# Side-chain requirements of a nanobody interface with protein ninH

The surface of protein ninH covered by this nanobody combines helices with adjoining loops. It presents aromatic and aliphatic side chains, several charged groups and exposed backbone available for hydrogen bonding.

Target sequence: MKATVHTIYELLPSTRGNITELARVLGCDRATIYKYMHDINGEFHSVVNGKLFVKPGLKGRHTRDKR

Starting nanobody (VHH, 126 residues): QVQLVESGGGLVQPGGSLRLSCAASGFSFTSGNLLLLGWFRQAPGQGLEAVAAIDGGSGKTYYADSVKGRFTISRDNSKNTLYLQMNSLRAEDTAVYYCAAFLQDEDDPDISNLYWGQGTLVTVSS

Predicted starting complex, target first:
């Protein structure tokens, strides 16, 4: 059975764009949703079986990690 | 109320082209509360797949790797219409294509909603 892999962009419809609910479901904050919603190819994140993974090496991460 | 109406779908042969349109009403593409415009697709029996997106503020465009170089997202703010130009179509592009708008609430920035239309069917078959 293959794992289900998504991006945040692909999951926006699942909560009808409710960022607070999507953040709750993924176990992250709303800022994380805004940060990765444009990463539609999963270069910097992935959602595997409903769990969010943020990949190391995101350019500008140190300047954008004020969560 | 916010409405999105897709059009332009149809039957096309592999290698062909189609242009999808998404007419928006109830909000303006130039509104400060527009976060994102985008296209999704859903093939029969499959989940939703990202196709393309355009940032509401900056206008930067984003494409799924599967369509990059073949599809172009664009918008015409004066017509309040989003477009998807699809070239070099393949059988795997067969899907219902949905236009979507991601809007922040005008009164409460912690509230946001995704609106989408009814979809338009694209069939790529010889």
């Amino acid at each position: 059975m293959k794992a289900t892999v998504h991006t945040i962009y692909e999951l926006l419809p699942s909560t009808r764009g409710n960022i607070t609910e999507l953040a709750r479901v993924l176990g992250c904050d709303r800022a994380t949703i805004y940060k990765y919603m444009h990463d539609i190819n999963g270069e910097f994140h992935s959602v595997v079986n409903g769990k969010l993974f943020v990949k190391p090496g995101l350019k500008g991460r140190h300047t954008r990690d004020k969560r | 109320q916010v409405q999105l109406v897709e059009s332009g779908g149809g039957l096309v042969q592999p290698g062909g082209s189609l242009r999808l349109s998404c007419a928006a009403s109830g909000f303006s593409f130039t509104s400060g509360n527009l976060l994102l415009l985008g296209w999704f697709r859903q093939a029969p029996g499959q989940g939703l797949e990202a196709v393309a997106a355009i940032d509401g503020g900056s206008g930067k465009t984003y494409y799924a790797d599967s369509v990059k170089g073949r599809f172009t997202i664009s918008r015409d703010n004066s017509k309040n219409t989003l477009y998807l130009q699809m070239n070099s179509l393949r059988a795997e592009d067969t899907a219902v294509y949905y236009c979507a708008a991601f809007l922040q609430d005008e009164d409460d920035p912690d509230i946001s909603n995704l609106y989408w239309g009814q979809g338009t069917l694209v069939t790529v078959s010889s």

Residues are numbered sequentially along each chain, not by an antibody convention. All structures and binding effects are computational predictions rather than measurements. Each candidate is made from, and compared with, the baseline, meaning the best design up to that point.

## 1. Y62R

The CDR2 substitution Y62R gives a predicted loss. In the baseline, the tyrosine rests against target H38 and I40, whereas the candidate has no reliable docked structure. Replacing a broad aromatic ring with a flexible, charged chain may remove useful packing against this target loop. The starting design remains the baseline.

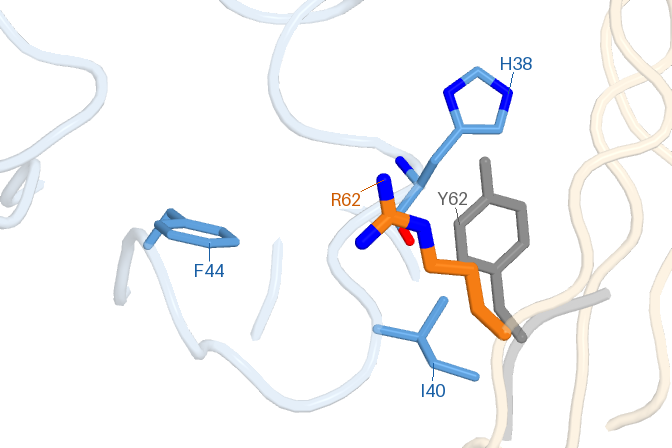
Y62R with target H38, I40 and F44, showing the old side chain in gray, the new one in orange and target residues in blue. These views use one predicted model apiece and draw its polar contacts as dashes; a bond that most other predictions lack is treated as absent in the text.

## 2. F102A/D110E

Predicted binding is weaker with F102A/D110E, both in CDR3. Binder F102 originally contacts target L12, G17, I19 and M37, while binder D110 forms a salt bridge with target R30. Alanine removes most of the nonpolar side chain, and glutamate places the same charge farther out. The candidate's placement is uncertain, and neither substitution can be blamed alone. Both are dropped.

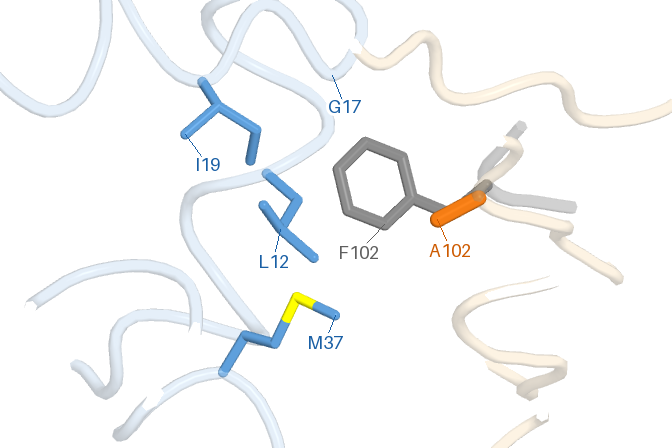
F102A beside target L12, G17, I19 and M37.

## 3. G38S

With G38S in CDR1, the nanobody is less likely to bind, by the model. The glycine only grazes target Y9, a helical residue surrounded by binder L36, F40, A50 and A53. No dependable complex emerges for serine, but its hydroxyl plausibly suits these nonpolar surroundings poorly while adding little surface against the ring. The baseline is unchanged.

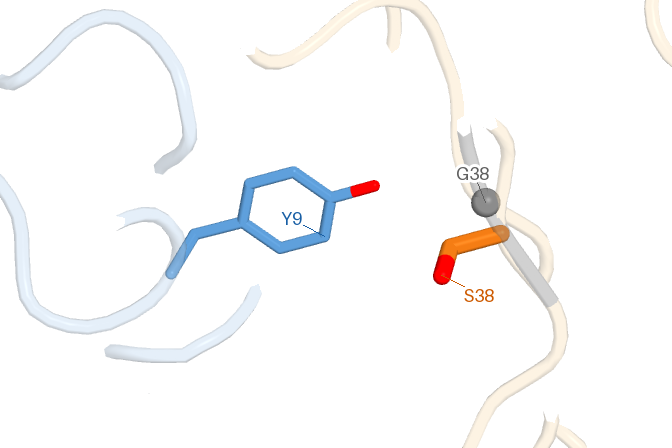
G38S next to target Y9.

## 4. A53R

The modelled interface deteriorates with A53R in CDR2. Alanine sets its methyl group directly against target Y9, and the arginine candidate cannot be positioned with confidence. A long, charged side chain probably crowds a spot where the two proteins approach closely, so alanine is retained.

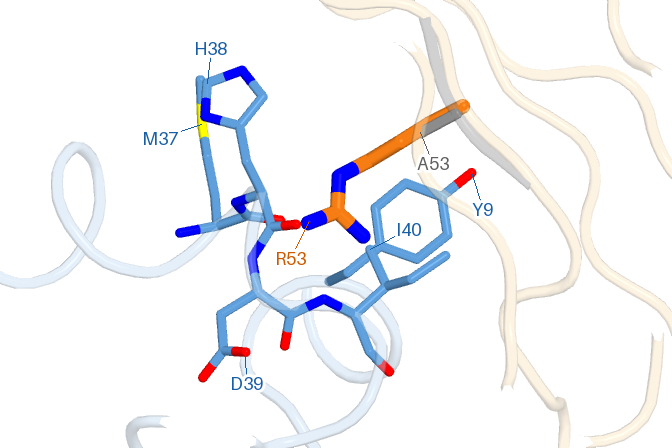
A53R, superimposed on the baseline pose, with target Y9, M37, H38, D39 and I40.

## 5. D55K

D55K, a charge reversal in CDR2, weakens predicted binding. The aspartate forms a hydrogen bond with target H38, while the contacts of lysine remain unresolved. A carboxylate can accept a hydrogen bond from histidine and a protonated lysine cannot, which may account for the difference. Aspartate stays.

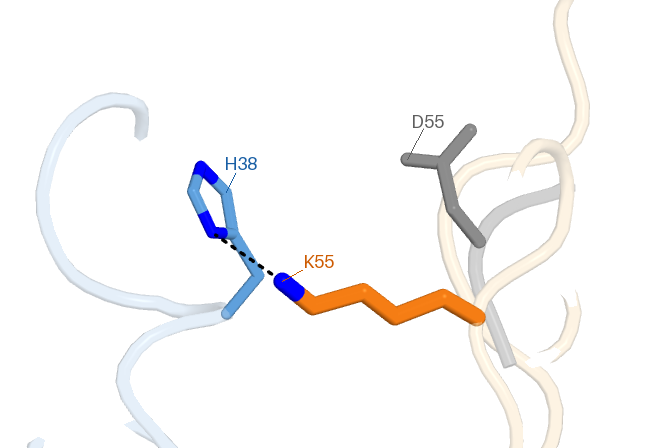
D55K alongside target H38.

## 6. S112H

S112H in CDR3 produces a predicted loss and is not kept. Serine hydrogen-bonds to the backbone of target G17, an interaction that requires the binder loop to lie near the target. The model offers no trustworthy arrangement for histidine, whose ring may be too bulky to take the place of a small hydroxyl.

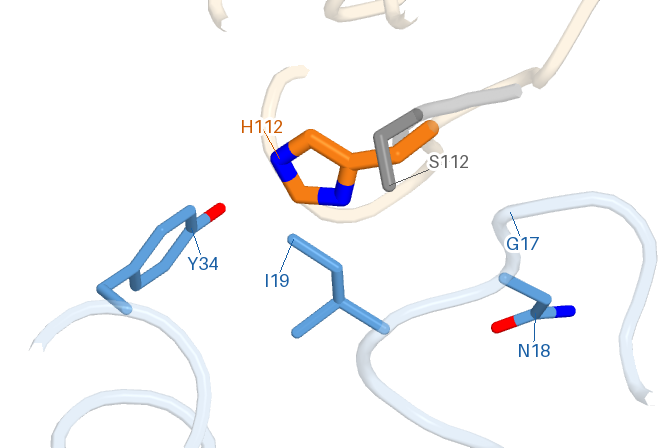
S112H with target G17, N18, I19 and Y34.

## 7. D110Y

Predicted binding is essentially unchanged by D110Y in CDR3. The salt bridge to target R30 disappears, but tyrosine lies against that arginine and uses its own backbone to hydrogen-bond with target T20. Elsewhere, the backbone of binder P109 gains a hydrogen bond to target R30, and binder A50 loses its packing against target E10.

The new interactions may offset those lost, suggesting that the salt bridge is replaceable. With no net benefit, the baseline keeps aspartate.

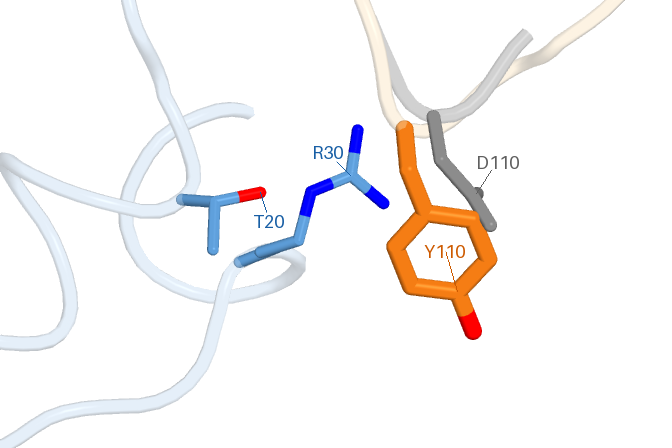
D110Y near target T20 and R30.

## 8. D55I/L114V

The candidate D55I/L114V, altered in CDR2 and CDR3, is less likely to bind according to the model. Isoleucine cannot reproduce the side-chain hydrogen bond from binder D55 to target H38. Binder L114 meets target L12, P13 and R16 and shares a backbone hydrogen bond with R16, and the shorter valine may reach this patch less well. Without a credible complex or separate variants, the two effects cannot be disentangled. Neither substitution is carried forward.

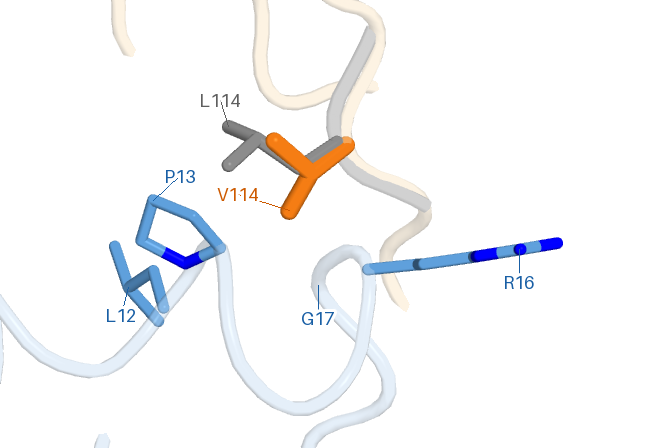
L114V, overlaid on the baseline pose, with target L12, P13, R16 and G17.

## 9. F102Y

Adding a hydroxyl through F102Y in CDR3 makes predicted binding weaker. Phenylalanine occupies the largely nonpolar patch formed by target L12, G17, I19 and M37. Where tyrosine would sit is unclear, but its extra length, or the cost of burying a polar group without a partner, could be responsible. The starting design still stands.

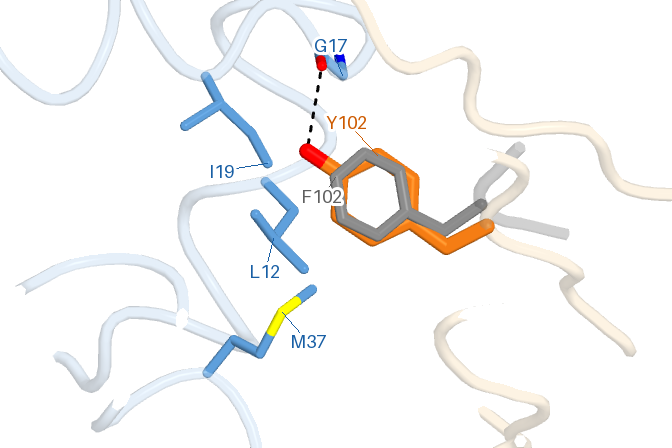
F102Y among target L12, G17, I19 and M37.

## 10. G38M

G38M in CDR1 gives a predicted gain. Where glycine makes only glancing contact with target Y9, methionine lies against it. Binder A50 also exchanges its packing against target E10 for contact with target I40, which binder Y62 no longer meets.

A flexible, nonpolar side chain probably fills space beside the aromatic ring, something the short, polar serine is ill equipped to do. This candidate becomes the baseline.

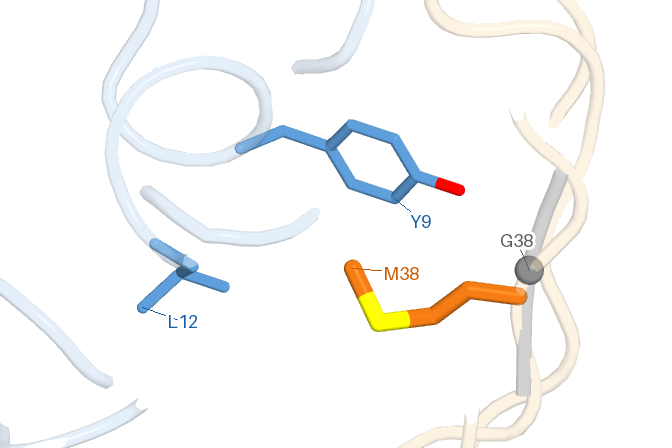
G38M with target Y9 and L12.

## 11. S112T

The modelled interface improves greatly with S112T in CDR3. In the current baseline, serine hydrogen-bonds to the backbone of target G17 and I19 and also rests against I19. Threonine makes the same contacts, while binder L114 loses its packing against target R16.

These contacts do not explain so large an effect. One possibility is that threonine's branched side chain holds the hydroxyl in a favorable orientation while adding a little nonpolar surface. S112T joins G38M in the baseline.

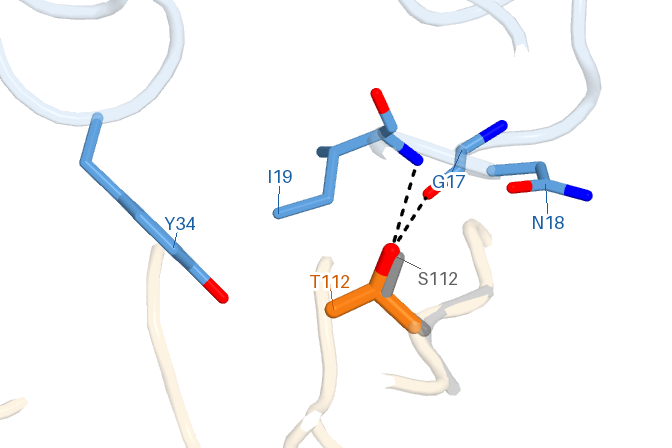
S112T beside target G17, N18, I19 and Y34.

## 12. F102L/D110R

Predicted binding is stronger with the CDR3 pair F102L/D110R. Leucine keeps the contact with target G17 but gives up those that phenylalanine makes with L12, I19 and M37. Arginine replaces the salt bridge with packing against target R30, and its backbone hydrogen-bonds to target T20. Binder L36 also loses contact with target M37.

Reduced packing and neighboring positive charges offer no obvious explanation, and the gain cannot be assigned to either substitution alone. Both enter the baseline.

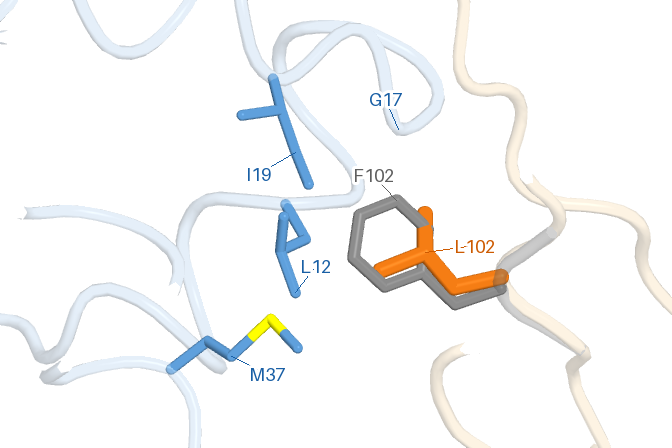
F102L with target L12, G17, I19 and M37.

## 13. M38E

M38E in CDR1 causes a large predicted loss. Glutamate still lies against target Y9, and binder L114 even gains contact with target L12. Because glutamate and methionine are of similar length, the likely cost is stripping water from a carboxylate in nonpolar surroundings. This reading agrees with the result for serine at the same position. Methionine is retained.

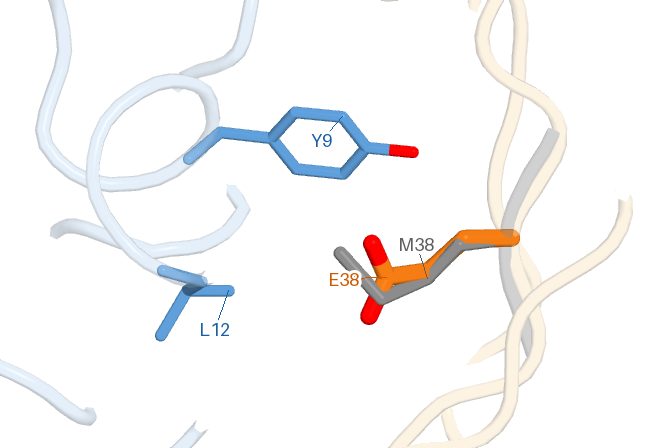
M38E next to target Y9 and L12.

## 14. R110Y

The CDR3 substitution R110Y leaves predicted binding about level. Tyrosine, like arginine, rests against target R30 and hydrogen-bonds through its backbone to target T20. A backbone bond requires no particular side chain, which may explain the tolerance. Tyrosine thus matches an acidic residue in one baseline and a basic residue in another, suggesting that charge matters little here. Arginine stays.

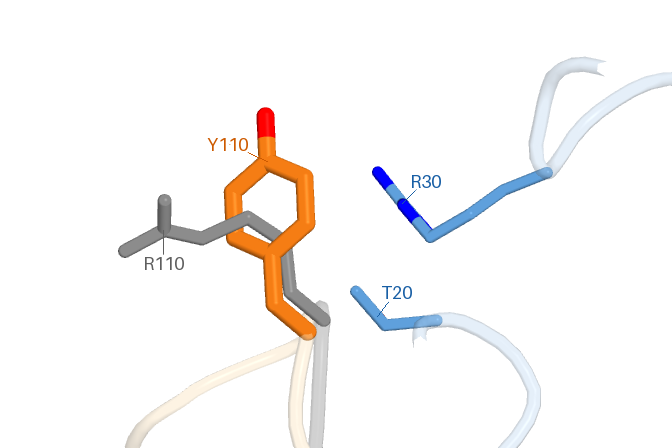
R110Y alongside target T20 and R30.

## 15. L114F

With L114F in CDR3, the nanobody is far less likely to bind, by the model. Leucine contacts target P13 and shares a backbone hydrogen bond with target R16. Phenylalanine preserves both and adds packing against target L12 and R16, while binder L102 gains contact with target M37.

The added contacts do not account for the loss, although the rigid ring might introduce crowding or strain. Touching more of the target need not mean fitting it better, and leucine is kept.

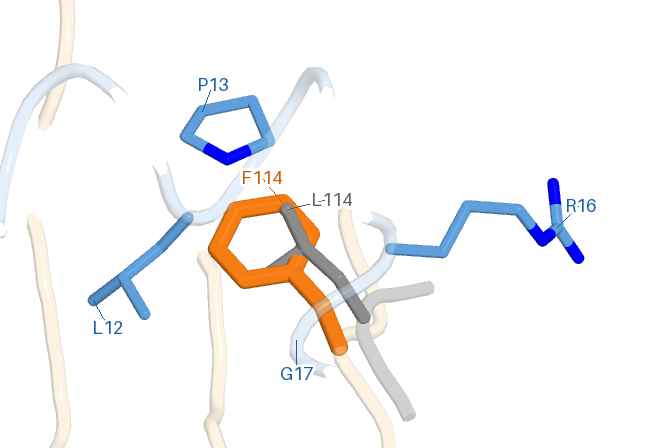
L114F with target L12, P13, R16 and G17.

## 16. T112Y

The modelled interface deteriorates sharply with T112Y in CDR3. Threonine hydrogen-bonds to the backbone of target G17 and I19, whereas the tyrosine candidate has no well-defined binding mode. Tyrosine also carries a hydroxyl, but at the far end of a large ring. Together with the histidine result, this points to a site with room only for a small side chain. The baseline is unchanged.

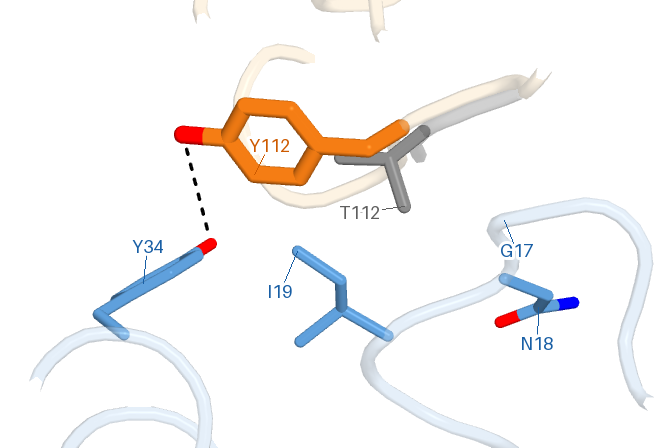
T112Y near target G17, N18, I19 and Y34.

## The resulting design and the preferences of ninH

The best design in the series is G38M/F102L/D110R/S112T. Its predicted binding is far stronger than that of the starting nanobody, and its interface is modelled with confidence.

Final sequence: QVQLVESGGGLVQPGGSLRLSCAASGFSFTSGNLLLLMWFRQAPGQGLEAVAAIDGGSGKTYYADSVKGRFTISRDNSKNTLYLQMNSLRAEDTAVYYCAALLQDEDDPRITNLYWGQGTLVTVSS

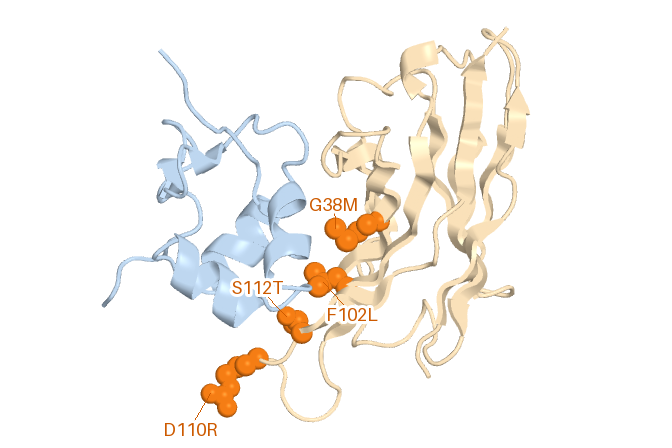
The whole final complex, with the target in pale blue, the binder in pale orange and side chains that differ from the start as orange spheres.

In this model, framework and CDR residues share the interface. Target Y9 is surrounded by binder L36, M38, F40, A50 and A53 and hydrogen-bonds to the backbone of binder W39 and A52. Target P13 meets binder F40, L48, L114 and W116. Binder D55 and Y62 engage target H38, binder Y63 and D65 bond to target N41, and binder L35 and Q104 meet target Y34. Many of these positions are never varied, so their importance is inferred from structure alone.

The predictions most clearly favor a flexible, nonpolar methionine at binder position 38 and a small hydroxyl-bearing residue, preferably threonine, at 112. They also favor keeping A53, D55, Y62 and L114 in the binder. Leucine at 102 is favored in combination with arginine at 110, although 110 itself accepts quite different side chains. They disfavor polar or charged substitutions beside target Y9, basic residues facing target H38, tyrosine at binder position 102, and aromatic bulk at binder positions 112 and 114.